# Antibody Fv variants against glycine cleavage system H protein

A surface crowded with carboxylates is hard to cover, because each one gives up favorable contacts with water when a partner buries it. The site on glycine cleavage system H protein from Actinomycetota posed this problem, with aspartates and glutamates running through its strands, loops and helical parts, interspersed with aliphatic and aromatic residues. The binder was an antibody Fv, made of a heavy chain (HC) and a light chain (LC). Every structure and every change in binding described here was predicted by computation, and none was measured.

Target sequence: MNIPEDLMYSADHQWIRVEEDGVIRIGVTDYAQDALGEVVFVDLPEIDLEIEKGNMLGEVESSKSVSEISAPMSGKIIEINDDLEVYPMKINEDPYGEGWICLMRTDGSNPIDVLLDADSYRLILEG

Starting Fv: VH: QVQLVQSGAEVKKPGASVKVSCKAFGYRFINHALHWVRQAPGQGLEWVGWINSNNGKTNYAQKFQGRVTMTRDTSISTAYMELSRLRSDDTAVYYCARLGRKPHGLDIWGQGTMVTVSS VL: DIQMTQSPSSVSASVGDRVTIACRASESILIVLNWYQQRPGKAPQLLIYAASNLVSGVPSRFSGSGSGTDFTLTINSLQPEDFATYYCQQGLTPNNTFGGGTKLEIK

This is the structural model for those sequences.
């Protein structure tokens, strides 16, 4: 399982990268994509959606199962990865790169206060 | 009400071009790709291509590559398909259709635009 | 491009019958297979997506099954309004492909 050290994580198997002040990029981890299997559809959030931490922002569907994508922080969706409409398997092939889901402008919360570092996420996977 | 409204029927001569419009109502245009599908009289459905409404990226069926151009104007929620160097076997009804997110399929179709190519 | 082959090309059946329509892909499309109904003179309508999921409002007498290369659409207890042409469509690859259609005639 690949767990990049320069990312932050949620207990719901999302990765988070801070892009600039108040903007985060969100995707699903290598563990999550492996557990899902071959992804066939991604239900992306709508641009300008305002959402609270923990609420559903989208879904990832494989031939085996459907997994919700929960908002790891509160904020507003400002961009989505449109390529996933056509190439949903990018989630399997490059979960930390081309498999990104959306960008969010956060509500001012500090990511370090609400998210896990790579070591802490690795412990979640071991439990 | 979610709907797609297309421009009216066209009659063209061989060698000409046609541009069909498709205006979206009742949903956020940039959140859904638009597909173009044609149907010659008495024949089946034939996929022409799609356009990403947000960024304008396109993908065309090989047989139309070089003759079809798909564009959109997000300020008026309208997609366009232009087909050039028309020939008689391009006579068909041309549909635009929205790619739904759930259900993930072509869930909203325009009424169709008849394009007749005759000498 | 992935070839989609439908069979039969046409079928005649009576009200109340069970009708099955087949769709075969030239290579695996996983479960990314949609079914459309087109009545004469009308635009197609999505019936089933991802092989087996009924679109809201579609009668429960319609069902879909299959994965990989072999798919079926079944209509149980055929009704007069089911007179139409049915198309399968793969959406897995960027170049989408339709089957040739199956015309269902009600007697």
């Amino acid at each position: 399982m690949n767990i990049p050290e320069d990312l932050m994580y949620s207990a719901d198997h999302q990765w988070i990268r801070v892009e600039e002040d108040g903007v985060i990029r969100i995707g699903v981890t290598d563990y999550a994509q492996d557990a899902l299997g071959e992804v066939v559809f991604v239900d992306l959030p709508e641009i300008d959606l305002e959402i609270e931490k923990g609420n559903m922002l989208g879904e990832v569907e494989s031939s085996k199962s459907v997994s919700e994508i929960s908002a790891p922080m509160s904020g507003k969706i400002i961009e989505i990865n449109d390529d996933l409409e056509v190439y949903p398997m990018k989630i399997n092939e490059d979960p930390y790169g081309e498999g990104w889901i959306c960008l969010m402008r956060t509500d001012g919360s500090n990511p370090i206060d609400v998210l896990l570092d790579a070591d802490s996420y690795r412990l979640i996977l071991e439990g | 009400q979610v709907q797609l409204v297309q421009s009216g029927a066209e009659v063209k001569k061989p060698g000409a071009s046609v541009k069909v419009s498709c205006k979206a109502f009742g949903y956020r245009f940039i959140n859904h790709a638009l597909h173009w599908v044609r149907q010659a009289p008495g024949q089946g459905l034939e996929w022409v291509g799609w356009i990403n409404s947000n960024n304008g990226k396109t993908n065309y069926a090989q047989k139309f590559q070089g003759r079809v151009t798909m564009t959109r104007d997000t300020s008026i929620s309208t997609a366009y398909m232009e087909l050039s160097r028309l020939r008689s076997d391009d006579t068909a009804v041309y549909y635009c259709a929205r790619l739904g997110r759930k259900p993930h399929g072509l869930d909203i179709w325009g009424q169709g635009t008849m394009v007749t190519v005759s000498s | 491009d992935i070839q989609m082959t439908q069979s039969p090309s046409s079928v005649s059946a009576s009200v109340g019958d069970r009708v099955t329509i087949a769709c075969r892909a030239s290579e695996s499309i996983l479960i990314v297979l949609n079914w459309y109904q087109q009545r004469p003179g009308k635009a197609p309508q999505l019936l089933i997506y991802a092989a087996s999921n009924l679109v809201s409002g579609v009668p429960s007498r319609f069902s879909g099954s299959g994965s990989g290369t072999d798919f079926t659409l079944t209509i149980n207890s055929l009704q007069p309004e089911d007179f139409a042409t049915y198309y399968c469509q793969q959406g897995l690859t960027p170049n989408n492909t339709f089957g040739g259609g199956t015309k269902l005639e009600i007697k």

Residues were numbered sequentially along each chain, not by an antibody scheme. Each candidate carried one mutation and was compared with the incumbent, the best design up to that point.

Candidate 1. HC Arg28Ser, in CDR-H1, was predicted to impair binding. In the starting design the arginine formed a salt bridge with target Asp48, whereas the serine could not be placed with confidence. Loss of the charge pair was the likely cost, since a short, neutral side chain has neither the reach nor the charge of arginine, but the uncertain structure left this explanation tentative. The starting design remained the incumbent.

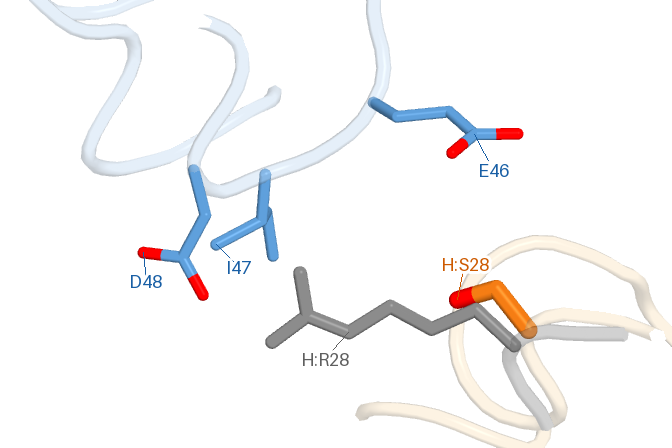
HC Arg28Ser beside target Glu46, Ile47 and Asp48, with the old side chain in gray, the new one in orange and the target residues in blue. Only one of the repeated predictions is pictured each time, with dashes for its possible hydrogen bonds; the text counts only contacts that most of the models share.

Candidate 2. HC Asn52Leu, in CDR-H2, ranked far higher than the starting design. The asparagine had rested against target Asp82 alone, while the leucine lay across target Asp82, Asp83 and Val86 in a helical part of the site. Leucine probably suited this spot because it could cover the valine and the carbon atoms of the aspartates without burying a polar amide. Elsewhere, hydrogen bonds appeared from the HC Ala33 backbone to target Glu85 and from HC Asn54 to target Glu79, and these may have contributed. In exchange, HC Asn31 lost its packing with target Glu46, HC Arg101 its hydrogen bond to the backbone of target Pro45, and LC Pro94 its contact with target Val86. This candidate became the incumbent.

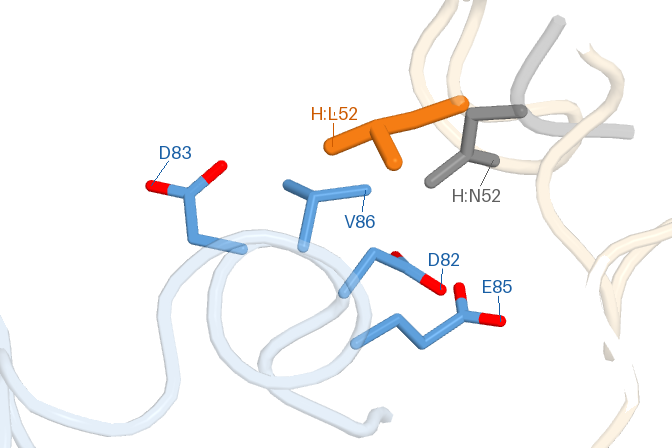
HC Asn52Leu with target Asp82, Asp83, Glu85 and Val86.

Candidate 3. With HC Leu99Asp, in CDR-H3, the Fv was less likely to bind, by the model. The leucine had packed against target Glu85, and the aspartate put a second negative charge close to that glutamate. Repulsion between the carboxylates, together with the loss of a nonpolar contact, was the simplest explanation. HC Asn54 also lost its hydrogen bond to target Glu79, and a new contact between HC Trp50 and target Tyr87 evidently did not compensate. The leucine was retained.

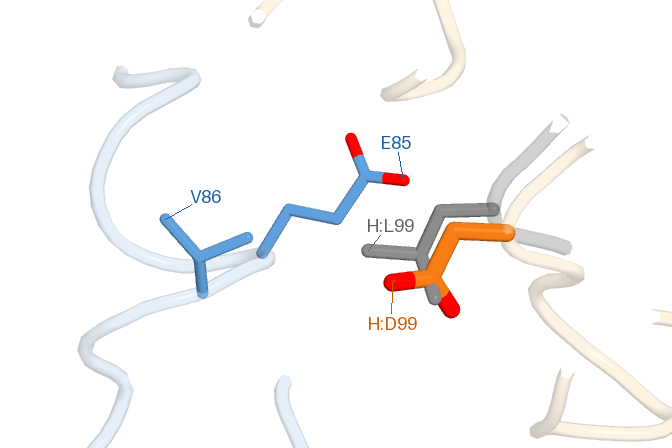
HC Leu99Asp next to target Glu85 and Val86.

Candidate 4. HC Arg101Leu, also in CDR-H3, was predicted to be deleterious. In the incumbent the arginine lay against target Leu44 and donated a hydrogen bond to its backbone. The leucine only grazed target Asp43 and Leu44, although HC Arg28 picked up some packing with target Asp48. A nonpolar neighbor on the target was thus no guarantee that a nonpolar side chain would fit: the position seemed to need the length and hydrogen-bonding tip of arginine. The mutation was dropped.

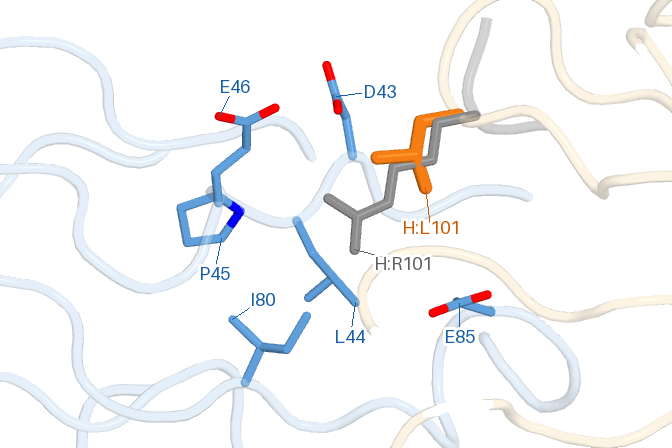
HC Arg101Leu among target Asp43, Leu44, Pro45, Glu46, Ile80 and Glu85.

Candidate 5. HC His104Trp, further along CDR-H3, was predicted to improve binding. Histidine had contacted only target Phe41. The tryptophan extended along the strand over target Phe41, Val42 and Asp43, and it formed a hydrogen bond with target Glu61. An indole offers a broad, flat face with an NH donor on its edge, a combination that plausibly matched an aromatic patch bordered by acids. The mutation joined HC Asn52Leu in the new incumbent.

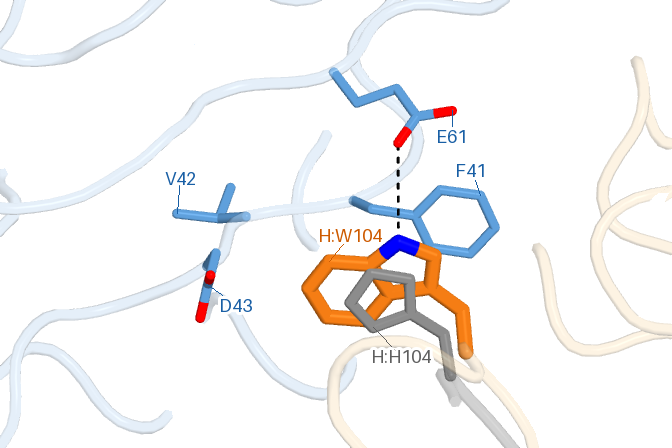
HC His104Trp with target Phe41, Val42, Asp43 and Glu61.

Candidate 6. HC Trp50Tyr, in CDR-H2, was predicted to be neutral. Both side chains leaned on target Val86, so the smaller tyrosine ring appeared to supply about as much useful surface as the indole. With nothing to choose between them, the incumbent kept its tryptophan.

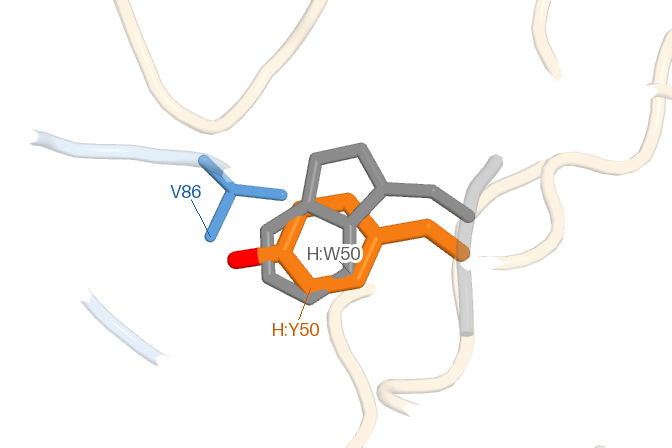
HC Trp50Tyr beside target Val86.

Candidate 7. LC Val32Trp, in CDR-L1, was predicted to be severely damaging. The valine had sat against target Val40 and Phe41. The tryptophan touched target Glu38, Val40 and Met89 but not Phe41, and the Fv shifted on the target. Several heavy-chain contacts disappeared: the hydrogen bond from HC Arg28 to the backbone of target Ile47, the packing of HC Leu52 with target Val86, and the hydrogen bond from HC Asn54 to target Asp82. The indole was probably too large for the space, so that making room for it disturbed distant parts of the interface. The incumbent stood.

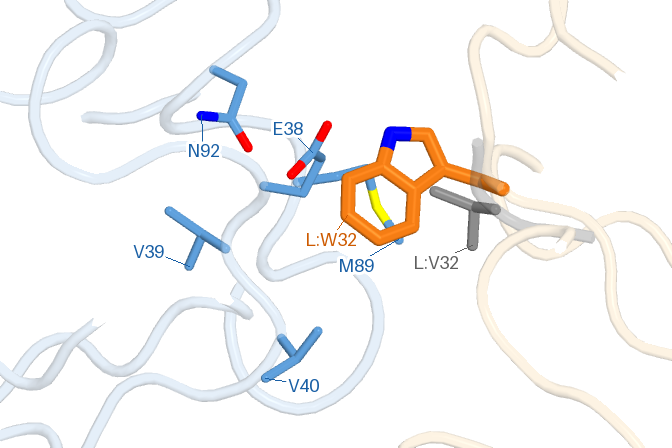
LC Val32Trp with target Glu38, Val39, Val40, Met89 and Asn92, the previous binder superimposed on the new pose.

Candidate 8. HC Ala33Lys, in CDR-H1, ranked far lower than the incumbent. The alanine had used its own backbone to form a hydrogen bond with target Glu85. The lysine instead bonded to the backbone of that glutamate and made no salt bridge. Contacts were gained elsewhere, with HC Asn31 meeting target Glu46, HC Arg101 pairing with target Asp43 and LC Pro94 meeting target Val86, so the contacts did not explain so large a fall. One possibility was that a long, charged side chain was costly to bury where a methyl group had been. Alanine stayed.

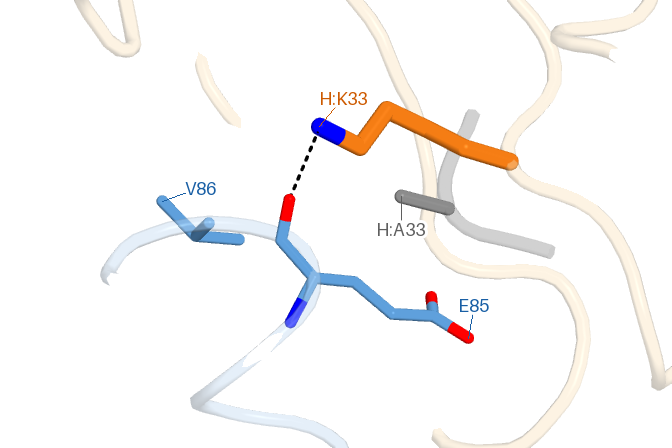
HC Ala33Lys near target Glu85 and Val86.

Candidate 9. HC Ser53Thr, in CDR-H2, was predicted to be tolerated, with essentially no change in rank. Neither residue made a consistent contact with the target, and the added methyl group presumably had nothing there to engage or obstruct. The mutation was not carried forward.

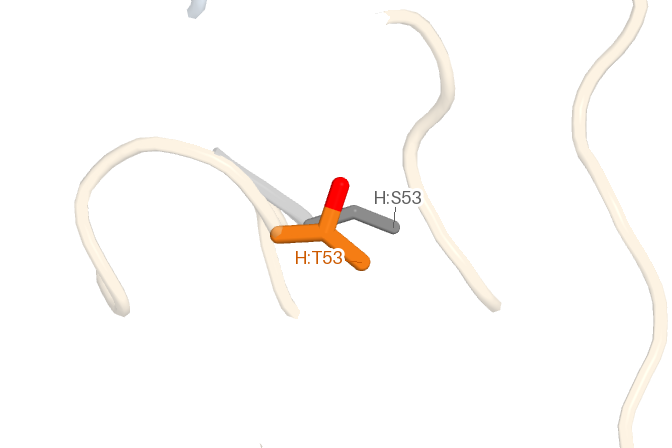
HC Ser53Thr, with no target residue near enough to be drawn.

Candidate 10. HC Trp104Phe made the Fv less likely to bind, by the model. Phenylalanine preserved the contact with target Phe41, but it gave up the packing that tryptophan had made with target Val42 and Asp43, as well as the hydrogen bond to target Glu61. An aromatic ring alone therefore seemed insufficient. Because the ring shrank and lost its donor in the same step, the two effects could not be separated. Tryptophan was kept.

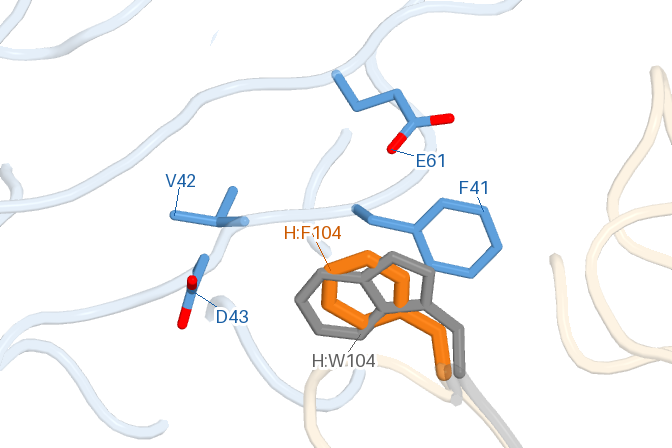
HC Trp104Phe against target Phe41, Val42, Asp43 and Glu61.

Candidate 11. HC Asn55Ser, in CDR-H2, was predicted to be beneficial. The asparagine had made only glancing contact with target Asp82 and Asp83, while the serine formed hydrogen bonds to Asp82 through both its backbone and its side chain. A serine hydroxyl lies close to its own backbone NH, which probably let the two groups hold the same carboxylate. The neighboring HC Asn54 gave up its hydrogen bond to target Asp82, and HC Arg101 gained a salt bridge with target Asp43. This candidate took over as the incumbent, carrying HC Asn52Leu, Asn55Ser and His104Trp.

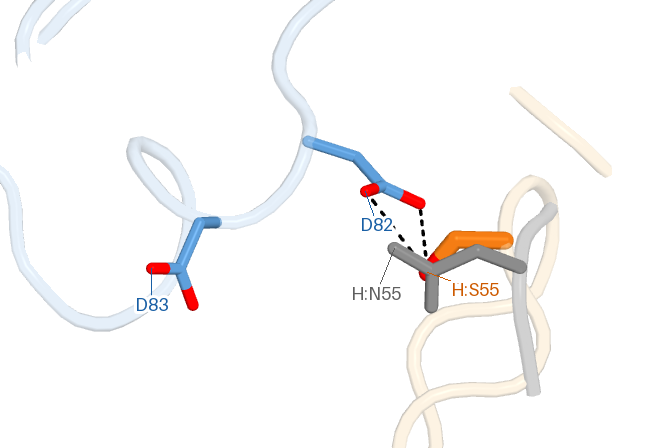
HC Asn55Ser beside target Asp82 and Asp83.

Candidate 12. HC Trp104Leu was predicted to impair binding greatly. In this incumbent the tryptophan spanned target Phe41, Val42 and Asp43, of which leucine reached only Phe41. Also lost were the hydrogen bond from HC Asn31 to target Glu46, the salt bridge from HC Arg101 to target Asp43 and the contact of LC Val32 with target Phe41. New packing of HC Arg28 and HC Ile30 with target Ile47, and of HC Arg101 with target Leu44, did not offset these losses. A branched aliphatic group apparently could not stand in for the wide ring, which may also have supported neighboring contacts. The incumbent was unchanged.

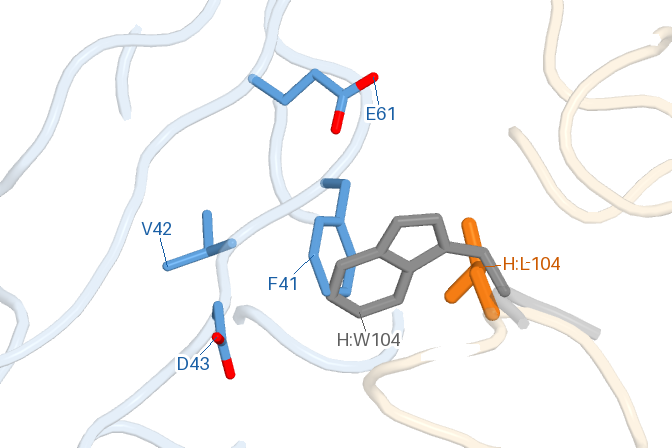
HC Trp104Leu with target Phe41, Val42, Asp43 and Glu61.

Candidate 13. HC Lys102Arg, in CDR-H3, ranked about level with the incumbent. Lysine had formed a salt bridge with target Glu59, and arginine kept that partner while adding target Asp43 and Glu61. The contacts alone did not account for the lack of gain. Salt bridges on a protein surface often return little more than the cost of displacing water and ordering the side chains, which may have been the case here. Lysine was retained.

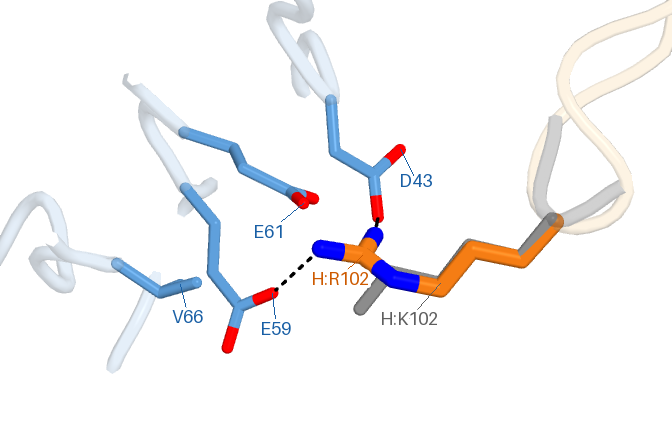
HC Lys102Arg among target Asp43, Glu59, Glu61 and Val66.

Candidate 14. HC Trp104Arg was predicted to be damaging. The arginine lay on target Phe41 and formed a hydrogen bond with the backbone of target Val42, but it did not reproduce the packing of tryptophan over target Val42 and Asp43. Nor did it form a salt bridge, despite the acids nearby. As with histidine, phenylalanine and leucine, narrower coverage of the strand was the probable shortcoming. The mutation was set aside.

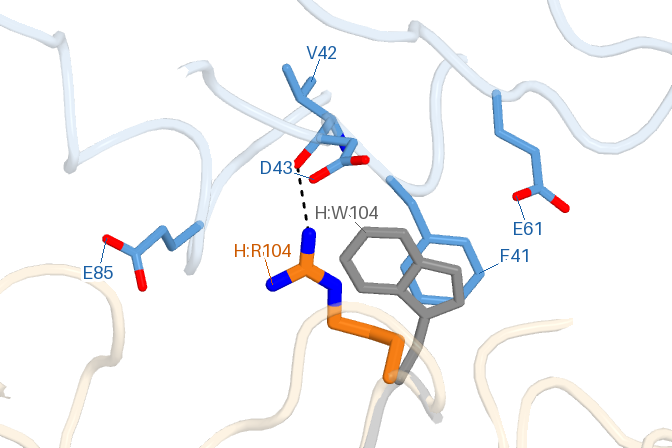
HC Trp104Arg near target Phe41, Val42, Asp43, Glu61 and Glu85.

Candidate 15. HC Leu52Asn, a return to the starting residue in CDR-H2, was predicted to be strongly deleterious. The leucine had covered target Asp82 and Val86. The asparagine stayed against Asp82 and added a hydrogen bond to it, but no longer reached the valine. The hydrogen bond from HC Asn54 to target Glu79, the one from the HC Ser55 backbone to target Asp82 and the salt bridge from HC Arg101 to target Asp43 all disappeared. Together with candidate 2, this suggested that leucine both supplied nonpolar contact and helped seat the surrounding polar groups. The incumbent kept its place.

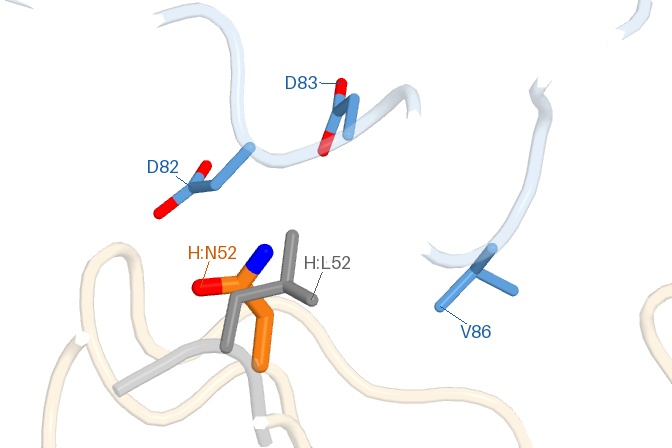
HC Leu52Asn with target Asp82, Asp83 and Val86.

The best design overall was candidate 11, which combined HC Asn52Leu, HC Asn55Ser and HC His104Trp with an unchanged light chain. It ranked far higher than the starting design, and its interface was predicted with confidence.

Final Fv: VH: QVQLVQSGAEVKKPGASVKVSCKAFGYRFINHALHWVRQAPGQGLEWVGWILSNSGKTNYAQKFQGRVTMTRDTSISTAYMELSRLRSDDTAVYYCARLGRKPWGLDIWGQGTMVTVSS VL: DIQMTQSPSSVSASVGDRVTIACRASESILIVLNWYQQRPGKAPQLLIYAASNLVSGVPSRFSGSGSGTDFTLTINSLQPEDFATYYCQQGLTPNNTFGGGTKLEIK

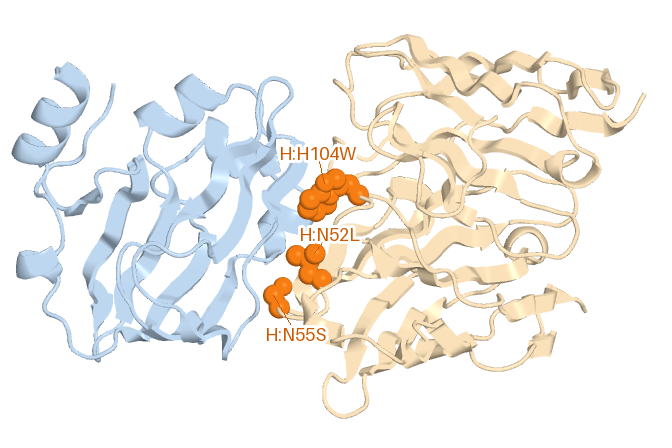
The whole final complex, with the target in pale blue, the binder in pale orange and the side chains that differ from the start as orange spheres.

Acidic as the site was, the predictions favored well-fitted cover for its nonpolar patches. That meant leucine at HC 52, over target Asp82 and Val86, and tryptophan at HC 104, along target Phe41 to Asp43. Every other residue tried at these positions ranked lower. Either tryptophan or tyrosine served at HC 50 against target Val86, while a compact valine suited LC 32 against target Val40 and Phe41.

Around those patches, the predictions favored donors and positive charges that could reach a specific partner: arginine at HC 28 for target Asp48, serine at HC 55 for target Asp82, arginine at HC 101 for target Asp43 and the Leu44 backbone, and lysine or arginine at HC 102 for target Glu59. HC Lys57 also paired with target Asp83, although that position was never varied. The predictions argued against an acid at HC 99 beside target Glu85, against trading the arginines at HC 28 and HC 101 for shorter neutral residues, and against large side chains at HC 33 and LC 32. They also gave no support to adding positive charge merely because the target was acidic, since lysine at HC 33 and arginine at HC 104 found no salt bridge and were both predicted to impair binding.